# A minibinder on the surface of a NUDIX domain-containing protein

The binder covers a patch of a NUDIX domain-containing protein where a helix meets neighboring loops and strands. Phenylalanine and isoleucine side chains make part of this surface nonpolar, while asparagines, arginines and exposed backbone offer hydrogen bonds. The 88-residue minibinder lays its β-strands across the patch.

Target sequence: MTLGARGVVYDRARNAVLLIRHTYVPGWQIPGGGVEPGETMLEALTRELREEGNIEISAPPKLMSVHFNRHASRRDHVGVYLVTDFHQTAPIVPNREIAEAEFFEIGKFPKDTTSGTRRRINEAIFGAPQSPFW

Starting binder: QNVRKYQATYPATEQEDGTYKADEEGIREFFESLGLEEDFIEEVLEDVRKIKDDESSTLFFQDGNYLVGVALDAKNGKLFVAVEIKEQ

Backbone model:
């Protein structure tokens, strides 16, 4: 059983969402990663947002949904948080894992933003009916 | 800032070419009732006409204070349409 935590980091003033592009897979995605032994989901999210986006969470985010990620494995589940109270401490410098991290305005997401990412954003921000699947 | 949120759901039927046809006139009336401009409505509907159960199944638009989200629920044959209006 594996568990992941990802965040829709939404800057309401700009109507913009933080997306990342990894060096090793195509497409833009919302940030996050696996929950490590001894971590809560929120601790994993907090660590991943610092690492991938230089994001410091300023107030507790809302867990919006959990999805079965059957494309990854028969046992992978991903929790999605809506993060609206935060600040970015610095721009991301590309490294071996992260090629880019940037806020994109609603309606201006890169064309290669993954469909799972688009679905999660629509659910979290616009209230689209939630899928049990990624 | 005040945000007003509106949503509607429409039946959507798969066509032979894989696109999903929804109630375009109903969607237009919904957008018109909320004050969206005609050329923005047509921009949204142009993409809705091409919507398939693939990467195009989730669409986002912004024009001024209007944000629009569209999601195809192919499994249940429905199209979700949402408008957020940001007051300044």

All structures and binding effects described here are computed predictions, not measurements. Each trial alters the running best, initially the starting binder, and its substitutions carry forward only if the design improves.

## Trial 1: F60->L

Binder F60, on strand 4, nestles among target I106, F109, R118, I121, N122 and F126. Leucine here is predicted to be very harmful. No reliable binding arrangement emerges, perhaps because the smaller side chain cannot fill the space the ring occupies.

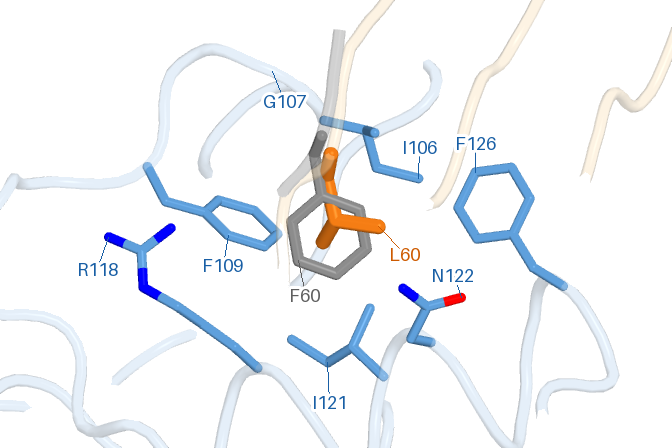
F60->L is shown among target I106, F109, R118 and F126, with the old side chain gray, the new one orange and target residues blue. Here and below, any dashes link polar atoms that lie close in one sampled model; the text follows the consensus of the predictions, so the two can differ.

## Trial 2: E84->F

On strand 6, binder E84 rests against target F126. The prediction for phenylalanine is strongly harmful. The binder can no longer be placed with confidence, and a rigid ring may be too bulky for this spot.

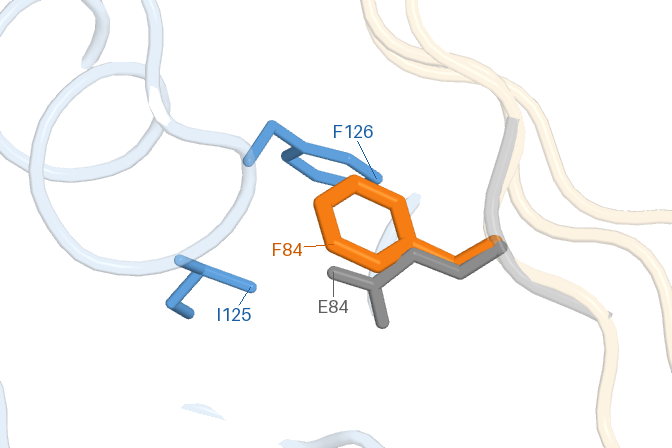
E84->F is laid onto the earlier design's pose beside target I125 and F126.

## Trial 3: E84->L

Leucine now replaces the same glutamate next to target F126. This is predicted to be helpful, and the variant becomes the running best. Binder L84 touches target I125 as well as F126. These nonpolar neighbors probably suit a medium aliphatic side chain better than either a charge or a large ring.

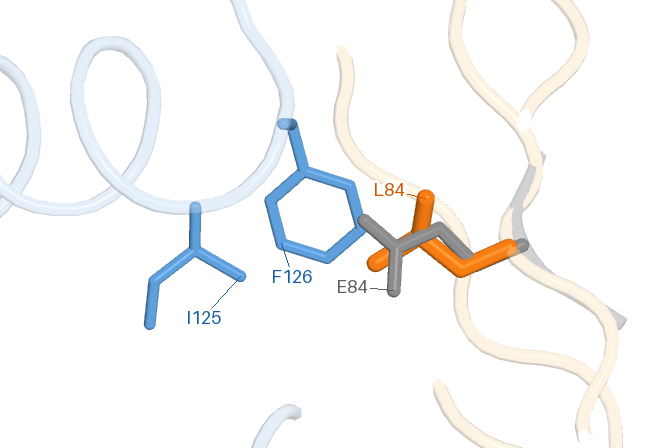
E84->L appears next to target I125 and F126.

## Trial 4: F61->L

Binder F61, on strand 4, only grazes target I106 and G107. Exchanging it for leucine is predicted to do great harm, leaving the complex uncertain. Such faint contacts do not explain the loss; the ring may support the binder's own fold.

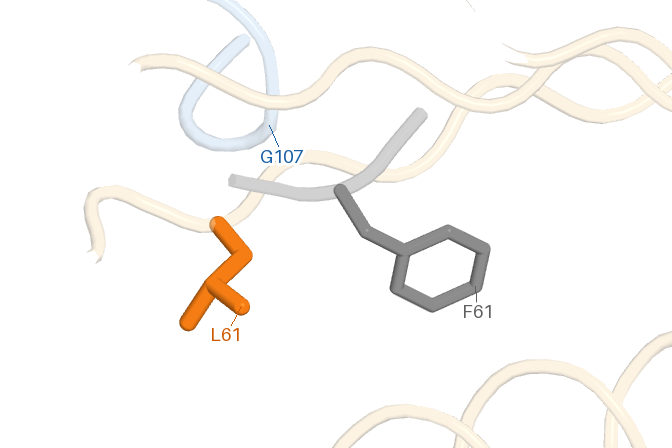
F61->L is superimposed on the earlier design's pose near target G107.

## Trial 5: E55->F + F60->W

Binder E55, in a loop, brushes target S115 and R118, while binder F60 sits against target F109, R118, I121, N122 and F126. The pair is computed to be severely harmful, with no dependable docking. Tryptophan may overfill the site, but its effect cannot be separated from that of the loop substitution.

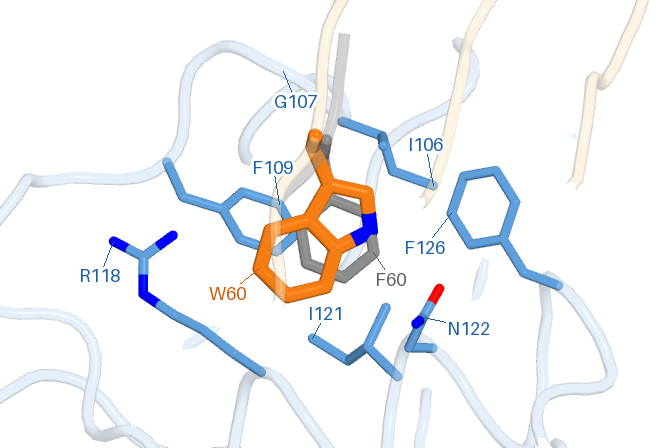
F60->W is drawn amid target I106, F109, R118, I121 and F126.

## Trial 6: L67->I + A82->M

Binder L67, on strand 5, contacts target N15, I106 and F126, and binder A82, on strand 6, meets that same phenylalanine. Together the substitutions are predicted to be very harmful. The binding geometry becomes unclear. Either isoleucine's branching near the backbone or methionine's length could crowd the target's ring.

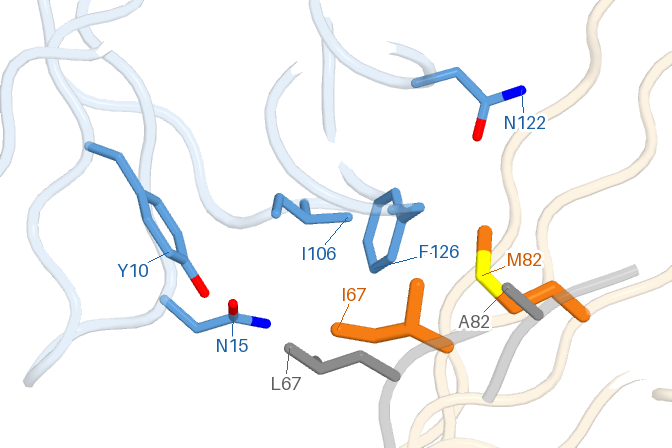
L67->I + A82->M is shown with target N15, I106, N122 and F126.

## Trial 7: V68->F + K86->Q

Binder V68, on strand 5, has only a glancing contact with target F126. Binder K86, on strand 6, hydrogen-bonds to target N15 and the backbone of target R12. The modelled effect is strongly harmful, and no convincing complex forms. Added bulk, loss of lysine's reach and charge, or both may be responsible.

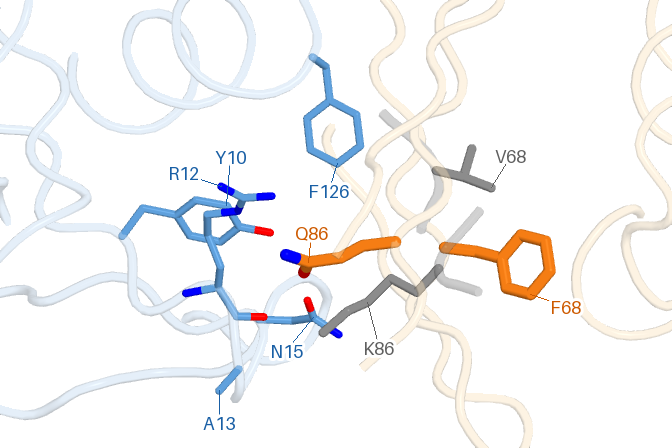
V68->F + K86->Q is overlaid on the earlier design's pose near target R12, N15 and F126.

## Trial 8: F80->Q

Binder F80, on strand 6, lies along target loop residues G127, A128 and P129. Glutamine is predicted to be highly harmful. The binder's placement is left in doubt, plausibly because a flexible amide cannot replace a flat ring against this loop.

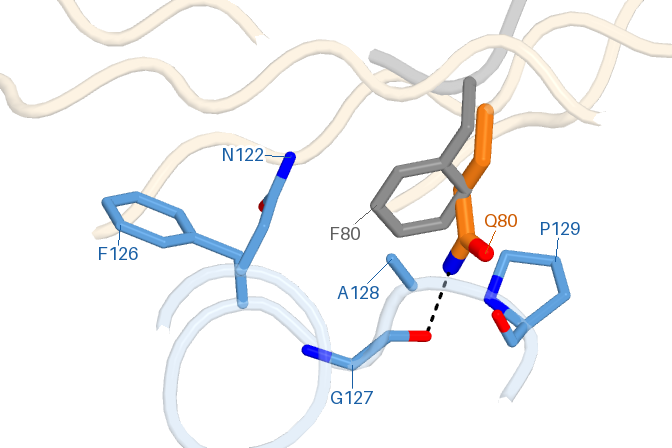
F80->Q appears alongside target G127, A128 and P129.

## Trial 9: F60->Y

Tyrosine adds a hydroxyl to the binder ring that meets target F109, R118, I121, N122 and F126. The predicted result is very harmful. Y60 keeps those contacts, adds target I106 and hydrogen-bonds to the target backbone at R118 and N122, while binder T58 trades target N122 for R119. The added contacts do not account for the decline. Burying a hydroxyl may cost more than its hydrogen bonds repay.

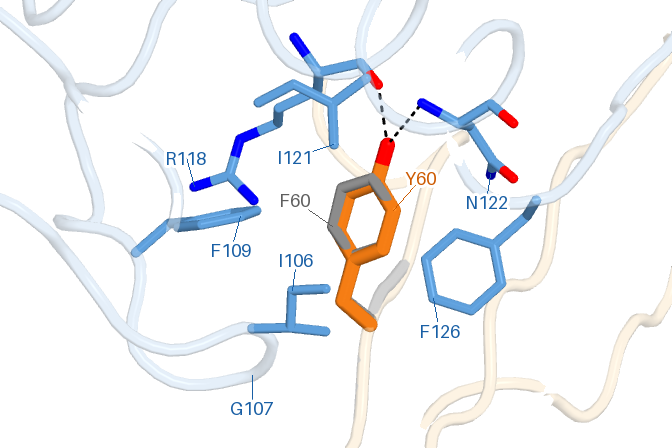
F60->Y is surrounded by target I106, F109, R118, N122 and F126.

## Trial 10: L67->Q + A71->L

Both positions lie on binder strand 5, where L67 presses on target N15, I106 and F126, and A71 skims target N122. This combination is predicted to be severely harmful and yields no trustworthy arrangement. An amide may be unwelcome among nonpolar neighbors, or leucine may not fit at position 71.

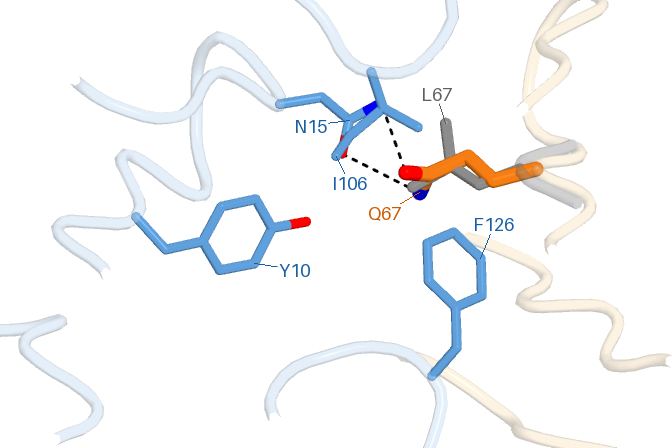
L67->Q is drawn with target Y10, N15, I106 and F126.

## Trial 11: K86->G

Glycine removes the binder side chain that bonds to the backbone of target R12 and both bonds to and leans on target N15. Its removal is computed to be very harmful, with no well-defined complex remaining. The lysine probably secures this polar edge, although glycine could also loosen the strand.

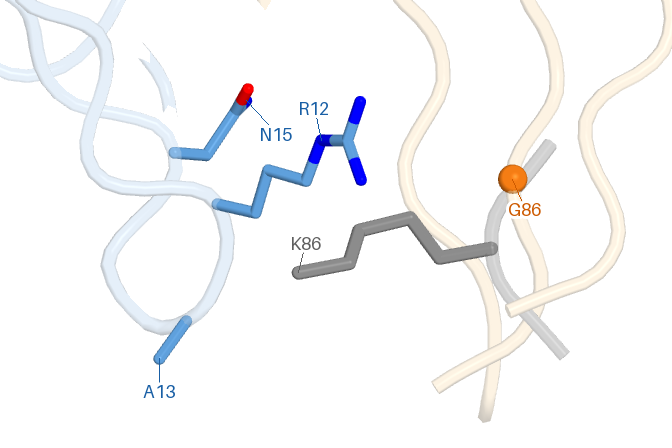
K86->G is shown opposite target R12, A13 and N15.

## Trial 12: Y20->W + F80->Y

Binder Y20, on strand 3, has no lasting contact with the target, whereas binder F80 covers target G127, A128 and P129. The pair is predicted to be helpful and joins L84 in the running best.

W20 likewise makes no consistent target contact. Y80 packs only against target P129, and binder V70 loses its backbone hydrogen bond to target N122. These contacts do not explain the gain, and neither substitution can be credited alone. Tryptophan might improve the fold, or tyrosine might suit a partly exposed rim.

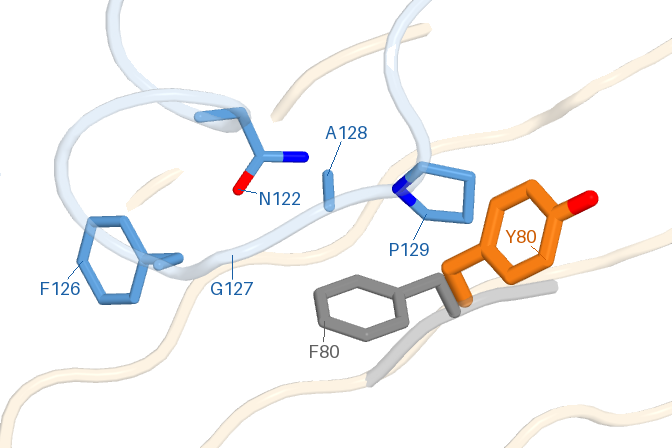
F80->Y appears beside target F126, G127, A128 and P129.

## Trial 13: A71->G

Binder A71 lightly touches target N122. Deleting its methyl group is predicted to be strongly harmful. G71 keeps the faint contact, and binder Y80 gains packing against target G127 and hydrogen bonds to the target backbone at F126 and G127. The cause may therefore lie within the binder, since glycine tends to destabilize β-strands.

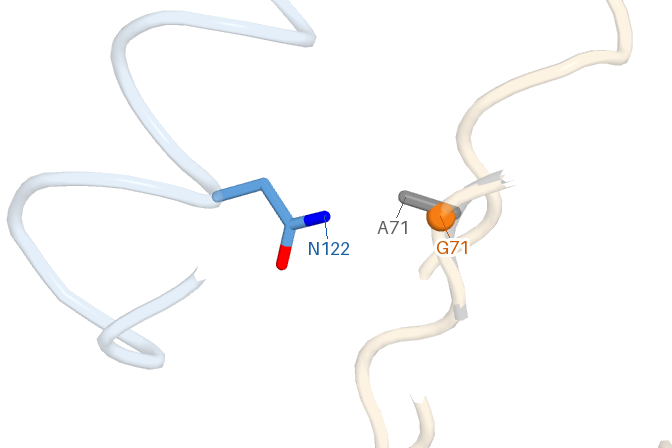
A71->G is shown near target N122.

## Trial 14: Q7->N

In the running best, binder Q7 on strand 1 hydrogen-bonds to the backbone of target F126 and G127. Asparagine is predicted to be harmful. One methylene shorter, it apparently cannot reach, and it holds no steady contact with the target. Binder Y80 bonds to those same residues and binder V70 regains its bond to target N122, seemingly without making up the loss.

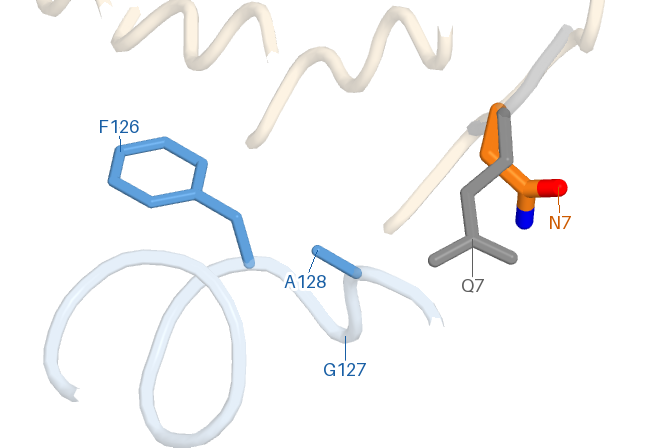
Q7->N is drawn beside target F126, G127 and A128.

## Trial 15: L67->A

Alanine trims the binder leucine that spans target N15, I106 and F126. The computed effect is very harmful. A67 reaches only target F126, and binder Q62 loses its hold on target N15 and I106, although binder V70 and Y80 gain the same bonds as in the previous trial. Leucine thus seems both to fill a nonpolar space and to support a neighboring polar contact.

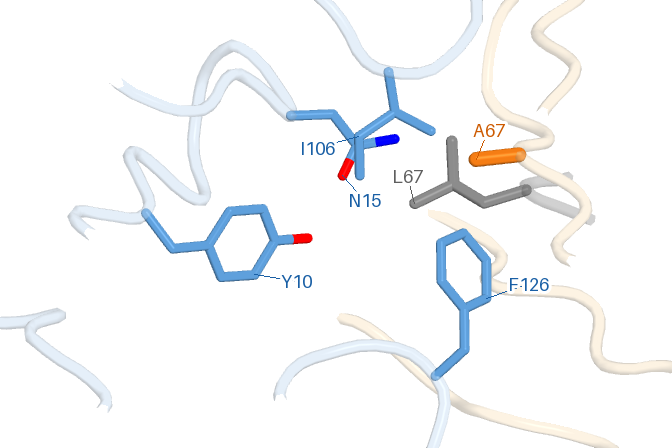
L67->A appears with target Y10, N15, I106 and F126.

## Trial 16: Q62->N + Y80->F

Binder Q62, on strand 4, rests on target N15 and hydrogen-bonds to it and to the backbone of target I106. Binder Y80 lies against target P129. Changing both is predicted to be highly harmful, and the binder finds no reliable position. Earlier designs dock with F80, so suspicion falls on the shortened amide, though this trial does not isolate it.

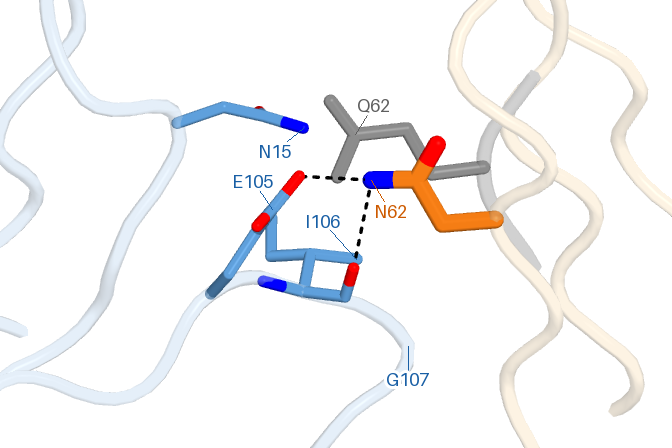
Q62->N is shown near target N15, E105, I106 and G107.

## The final design

The overall best comes from trial 12. It carries Y20->W + F80->Y + E84->L and is predicted to be far better than the starting binder, with a confidently modelled interface.

Final binder: QNVRKYQATYPATEQEDGTWKADEEGIREFFESLGLEEDFIEEVLEDVRKIKDDESSTLFFQDGNYLVGVALDAKNGKLYVAVLIKEQ

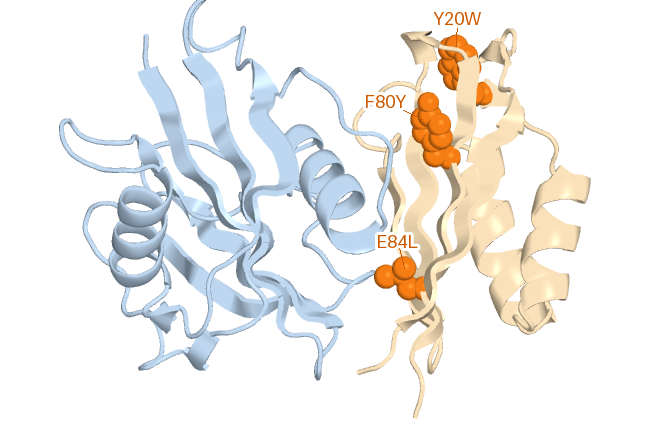
The whole final complex shows the target in pale blue and the binder in pale orange, with side chains that differ from the start as orange spheres.

## What this target wants from a binder

The predictions favor a closely fitted nonpolar center around target F126. Binder position 60 prefers phenylalanine to leucine or tyrosine, and position 84 prefers leucine to glutamate or phenylalanine. Binder L67 and the small A82 complete this center, with T58 alongside on the target helix.

At the edges, the favored design uses long polar side chains. Binder Q7 reaches the target backbone at F126 and G127, while binder Q62 and K86 engage target N15 and nearby backbone. Position 80 is best served by an aromatic ring against target P129, with tyrosine favored in combination with binder W20.

The predictions argue against shortening those polar side chains, putting glycine in the strands, and shrinking binder L67 or even the lightly engaged F61. Extra bulk near the center also fares poorly, though mostly in paired substitutions. Additional hydrogen bonds alone are no sign of better predicted binding.